Interviewer: The target is dihydroneopterin triphosphate diphosphatase from Pseudomonadota: MLKRPVSVLVVIITETGDAAIMQRADDDQFWQSVTGSVESGEDIESAAIRELAEETGLTPKMGRWINMNHSVCYTIRPQWRHRYPSGVVTNTEHWFALVLPKTVPLKLAPLEHLDYRWLTASQAQSQCSSASNAKAIQRLLDSM

The starting nanobody, numbered sequentially rather than by an antibody scheme, is: EVQLVESGGGLVQAGGSLRLSCVASGITLDDFAMAWYRQPPGNERDWVATIIGDHIGYADSVKGRFTVSRDNAKNTLYLQMNSLEPEDTATYYCWDIIRKIWGQGTLVTVSS

Designer: All structures and outcomes here are computed predictions about the interface, not measurements.

Interviewer: The first variant is G53D/A59P, in CDR2. Binder G53 has no steady contact, and A59 grazes target S40 and G41. What's the predicted effect on binding?

Designer: Positive, so this becomes the parent sequence. D53 hydrogen-bonds to target T59 and the K61 backbone, and rests against K61. P59 still only grazes, so the aspartate probably contributes more, though the mutations aren't separated.

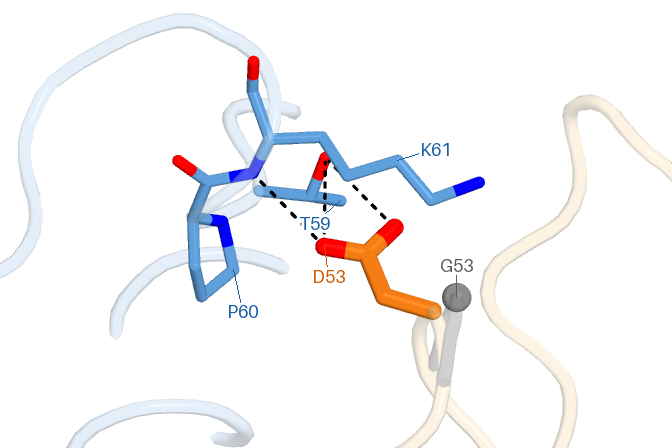
G53D beside target T59, P60 and K61, with the old residue gray, the new one orange and the target's residues blue. Only one of the repeated predictions is pictured each time, with dashes for its possible hydrogen bonds; the text goes by what most predictions agree on, which may be fewer bonds.

Interviewer: Binder D31, in CDR1, has no steady contact. Should D31N bind worse than the parent sequence?

Designer: No, it's predicted to bind better, and it is kept. N31 lies against target T59, perhaps because a neutral amide is easier to bring against that surface than a charge.

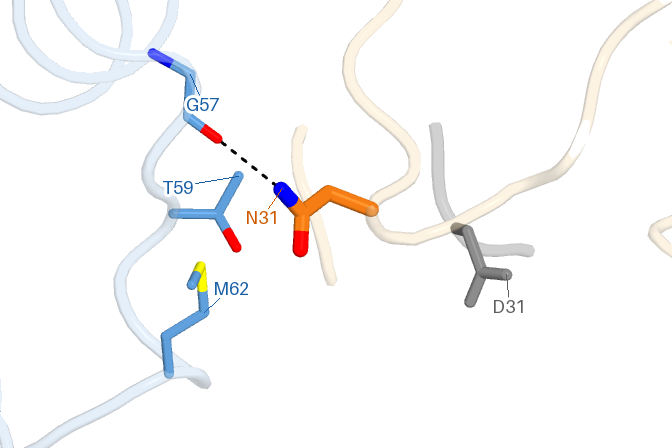
D31N near target G57, T59 and M62.

Interviewer: Binder H55 hydrogen-bonds to target S46 and touches I49, while P59 meets target G41. Would H55S/P59M hurt how the binder sticks?

Designer: Yes, it's predicted to hurt. S55 hardly reaches S46 and I49, and M59 loses contact, although binder D60 picks up G41. Serine is probably too short to cover that stretch of helix.

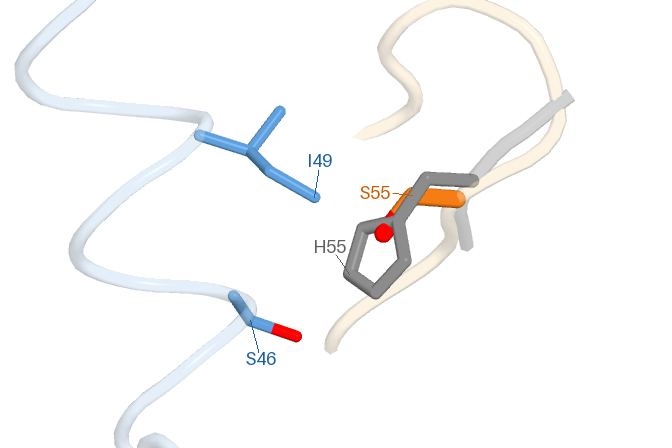
H55S beside target S46 and I49.

Interviewer: Binder D30 has no steady contact, and I98, in CDR3, rests on target G57. What does D30E/I98Y do to binding?

Designer: The predicted effect is strongly negative. E30 stays out of contact, Y98 touches target G57 and K107, and binder D53 loses its bond to the K61 backbone. The bulky ring may shift the binder, but it isn't tried alone.

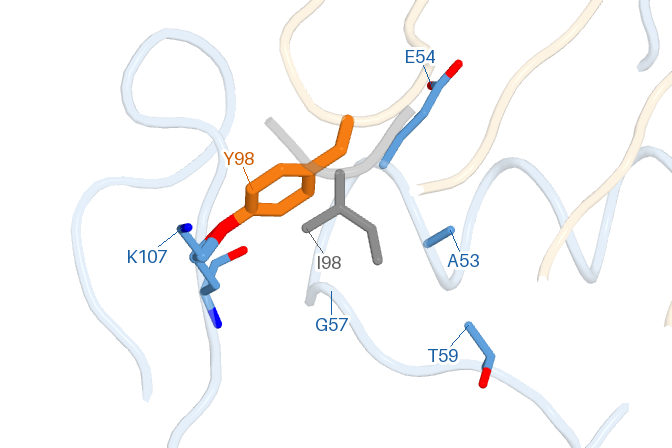
I98Y among target A53, G57 and K107.

Interviewer: Binder P59 touches target G41, while K100 bonds to the target's E54 backbone and touches E54 and A109. Should P59I/K100H bind worse?

Designer: No, better by prediction, and both mutations carry forward. H100 keeps those contacts and adds target P110, and I59 covers S40 and G41. Binder W47 gains target E39, and binder D60 forms a backbone-to-backbone hydrogen bond with G41. Either mutation could be improving the fit against these loops.

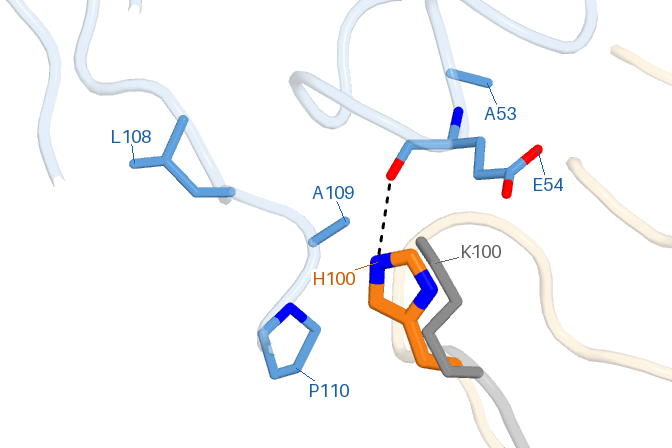
K100H beside target E54, A109 and P110.

Interviewer: Binder I52 sits against target I49, R50 and T59, and D53 bonds to T59 and now forms a salt bridge with K61. Would I52M/D53S hurt?

Designer: Yes, it's predicted to hurt badly. M52 loses R50, and S53 hydrogen-bonds to K61 but gives up T59 and the salt bridge. CDR3 also loses some packing. Removing the carboxylate is a plausible cause, though flexible methionine may contribute.

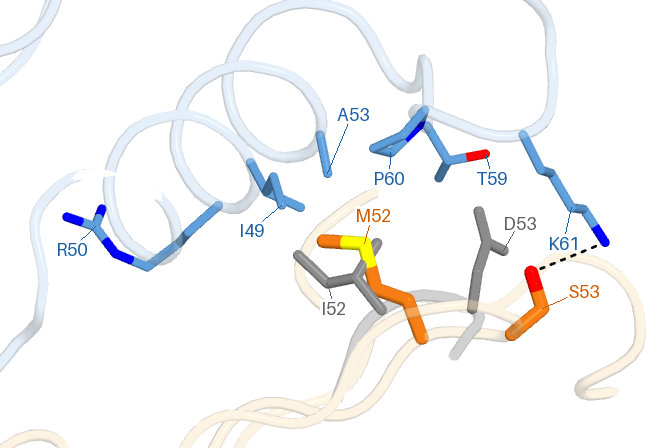
I52M/D53S with target I49, R50, T59 and K61.

Interviewer: I52V/Y58M changes that same isoleucine and binder Y58, which skims target G41. What's the effect?

Designer: Positive, as modelled, making this the parent sequence. V52 keeps I49 and T59, and M58 has no steady contact. Binder Y37, W47 and W95 gain target E39, G41 and R50 respectively, while W47 leaves E39 and D60 leaves G41. The smaller side chains may let the binder settle differently.

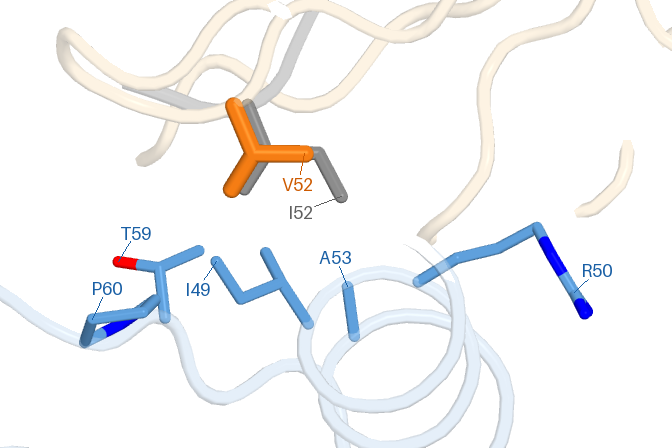
I52V near target I49, R50 and T59.

Interviewer: Binder N31 now only brushes target G57 and M62. Should the reversal, N31D, bind worse?

Designer: No, the prediction is about the same, and N31 stays. D31 has no steady contact. Asparagine's earlier advantage may have depended on touching target T59, which it no longer does.

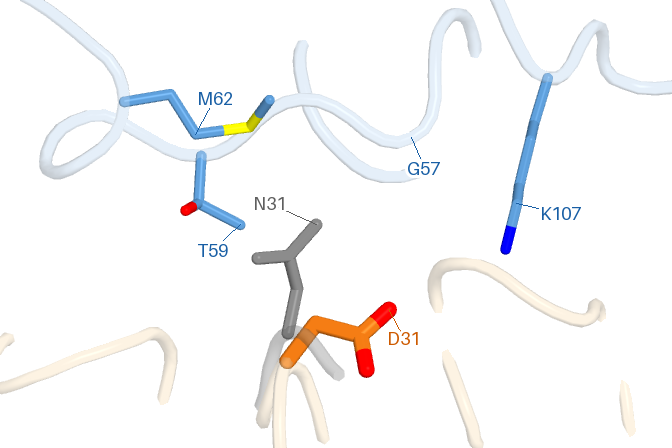
N31D near target G57, T59 and M62.

Interviewer: Binder A33 grazes target A53, and V52 rests on target I49 and T59. Would A33L/V52S hurt?

Designer: Yes, it's expected to. L33 takes over I49 and T59, while S52 loses contact. Binder D53 trades its hydrogen bonds for a salt bridge with target K61, and N31 bonds to T59 instead. Covering this patch from position 33 seems a poor substitute for a nonpolar residue at 52.

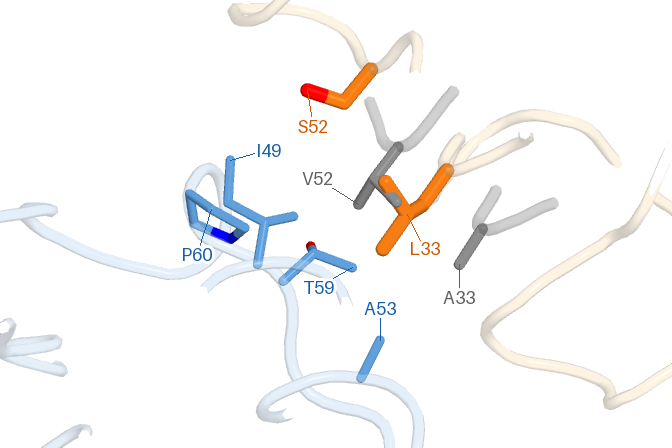
A33L/V52S beside target I49, A53 and T59.

Interviewer: Binder D53 bonds to target T59 and the K61 backbone, and I59 touches target G41. What's the effect of D53E/I59V?

Designer: Neutral in the prediction, so the parent sequence stands. Both replacements keep those contacts, and binder D54 gains a salt bridge with K61. Conserving the acid and the branched hydrophobic side chain apparently suffices.

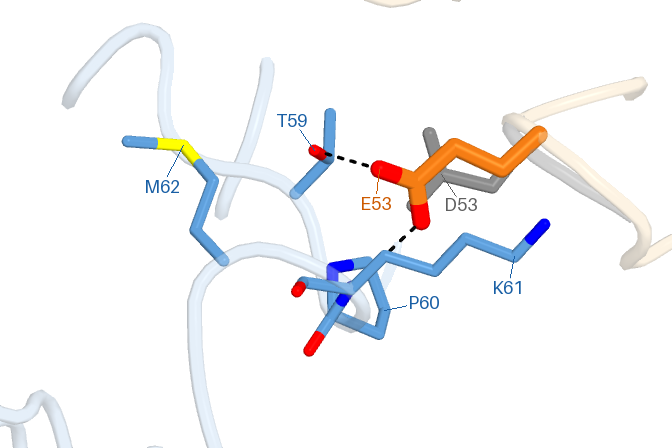
D53E beside target T59 and K61.

Interviewer: D53W/I97R replaces that aspartate and binder I97, which lies against target R50, A53 and E54. Should it bind worse?

Designer: Yes, it's predicted to be far worse. The binder can't be placed reliably, so no contacts explain it. Tryptophan removes the acid, and arginine could bring positive charge near R50, but these are only chemical guesses.

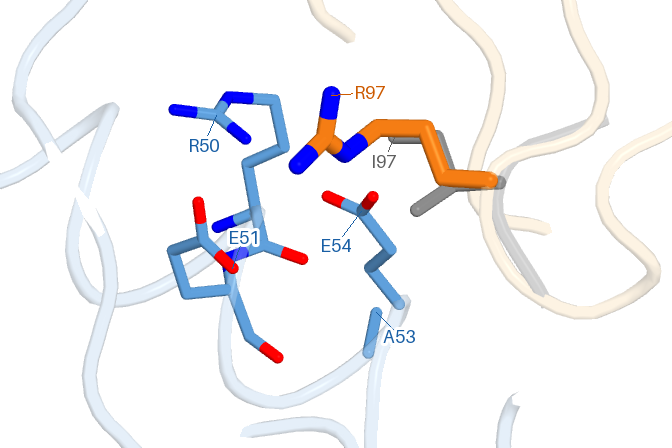
I97R, laid onto the parent sequence's pose, near target R50, A53 and E54.

Interviewer: Binder A33 just reaches target A53, while H100 bonds to the target's E54 backbone and touches A109. Would A33W/H100Y hurt?

Designer: Yes, severely, according to the prediction. No dependable binding arrangement emerges. Both side chains grow, so crowding is possible, but I can't assign it to either.

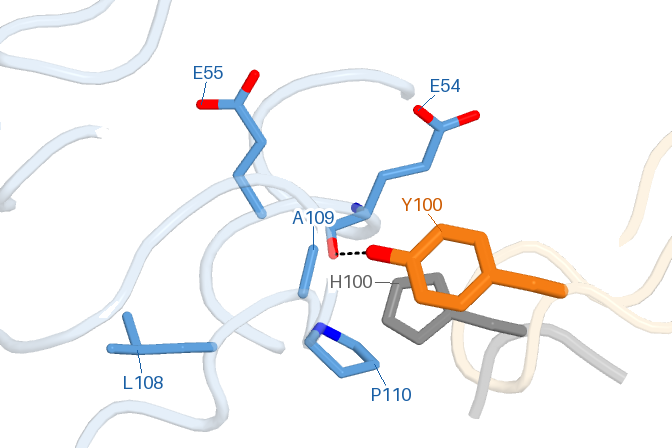
H100Y near target E54, A109 and P110.

Interviewer: Binder W95, in CDR3, leans on target R50 and E54. What does W95H do?

Designer: Negative is the prediction. H95 has no steady contact, and binder Y37 and W47 lose target E39 and G41 respectively, although D60 regains G41. As a lone mutation, it suggests that the large indole is needed to reach those long helical side chains.

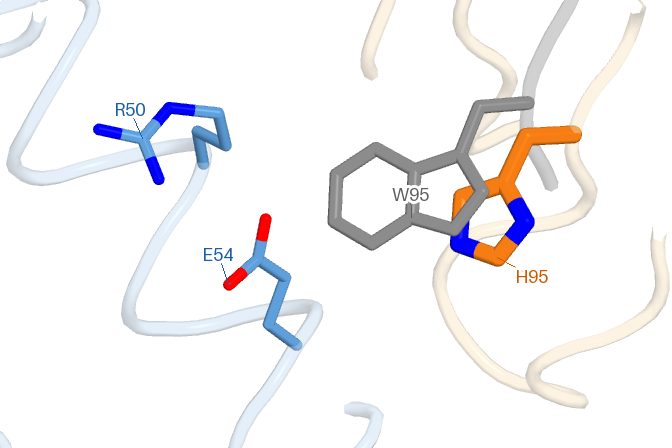
W95H beside target R50 and E54.

Interviewer: Binder H55 bonds to target S46 and touches I49, and binder G57 skims target D43 and S46. Should H55Y/G57S bind worse?

Designer: Yes, it's computed to be worse. Y55 touches target I49 and P60 but lacks the S46 bond, and S57 still only skims. Binder Y37 and I59 also lose their contacts. Both serine and tyrosine at 55 forfeit that bond, suggesting histidine's geometry suits it.

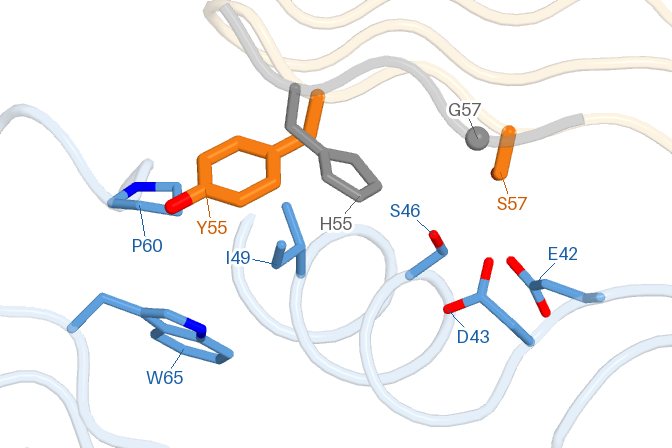
H55Y/G57S among target D43, S46, I49 and P60.

Interviewer: Binder M58 has no steady contact, and I98 covers target A53 and G57. Would M58Y/I98A hurt?

Designer: Yes, weaker binding is predicted. Y58 brushes target G41, and A98 makes only glancing contact with A53, G57 and K107. Alanine probably leaves that surface underfilled, though restoring tyrosine may also cost something.

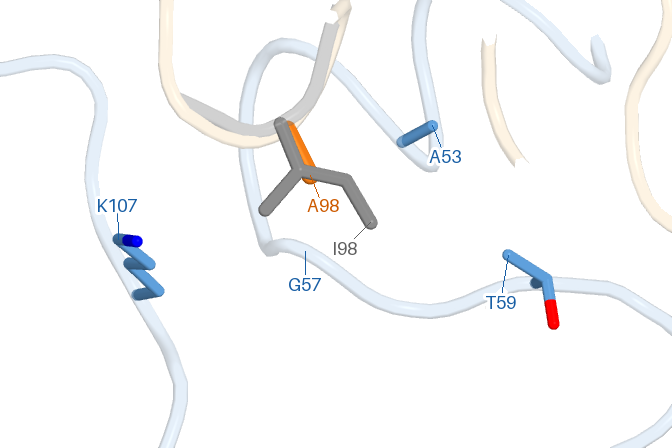
I98A near target A53, G57 and K107.

Interviewer: Binder D53 holds target T59 and K61, and binder G57 lightly meets target D43 and S46. What's the effect of D53H/G57N?

Designer: Strongly negative, as predicted. The binder's placement is too uncertain to read contacts from. Losing the acid or enlarging the glycine could each be responsible.

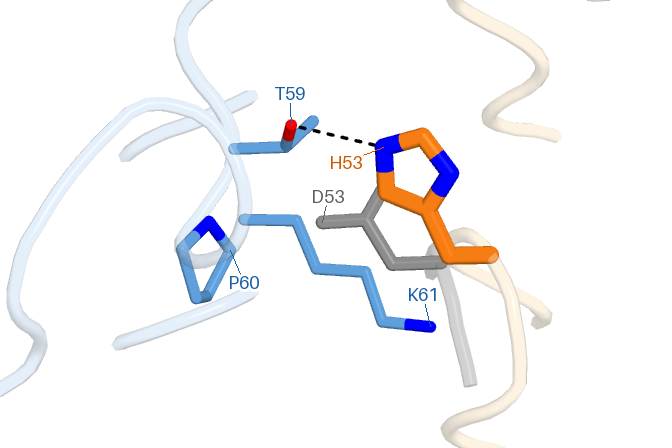
D53H near target T59, P60 and K61.

Interviewer: D53Y/H100K changes the same aspartate, plus the binder histidine touching target E54 and A109. Should it bind worse?

Designer: Yes, far worse in the prediction. Y53 touches target K61 without hydrogen bonds, while K100 preserves the histidine's contacts. Binder W95 and Y37 lose packing too. Since lysine serves at 100 in earlier parent sequences, tyrosine is the likelier cause.

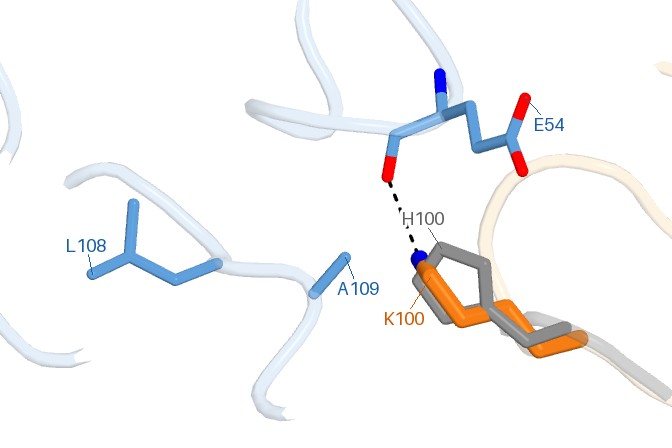
H100K beside target E54, L108 and A109.

Interviewer: Which design comes out best overall?

Designer: The one carrying D31N/I52V/G53D/Y58M/A59I/K100H. It has a confidently modelled interface and is predicted to bind far better than the start: EVQLVESGGGLVQAGGSLRLSCVASGITLDNFAMAWYRQPPGNERDWVATIVDDHIGMIDSVKGRFTVSRDNAKNTLYLQMNSLEPEDTATYYCWDIIRHIWGQGTLVTVSS

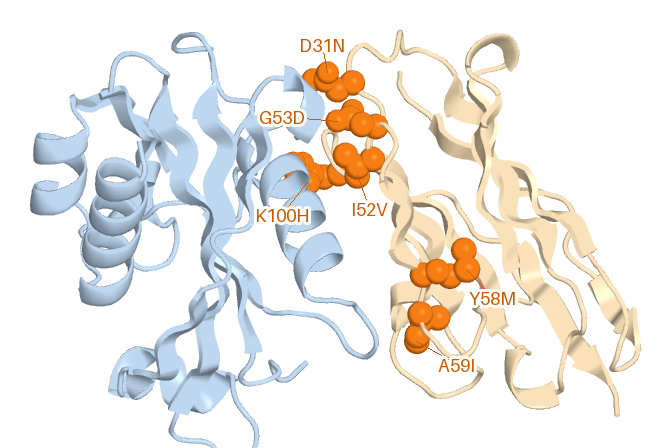
The final complex, with the target pale blue, the binder pale orange and side chains that differ from the start as orange spheres.

Interviewer: What does this target want from a binder?

Designer: In CDR2, the predictions favor aspartate or glutamate at 53, bonding to target T59 and the K61 backbone. They favor a compact hydrophobic residue such as valine at 52 against target I49 and T59, histidine at 55 for target S46, and isoleucine or valine at 59 against target G41.

In CDR3, they favor W95, I97 and I98 laying nonpolar bulk across target R50, A53, E54 and G57, with H100 bonding to the E54 backbone. The framework contributes too, with Y37 bonding to target E39, W47 against G41 and E42, and E44 against M1.

The predictions argue against giving up the acid at binder position 53, shrinking 95, putting serine at 52, replacing histidine at 55, or moving 98 to alanine or tyrosine. Added bulk at 33 or 57 and arginine at 97 also look risky. Apart from W95H, these warnings come from paired mutations, so each one is an inference.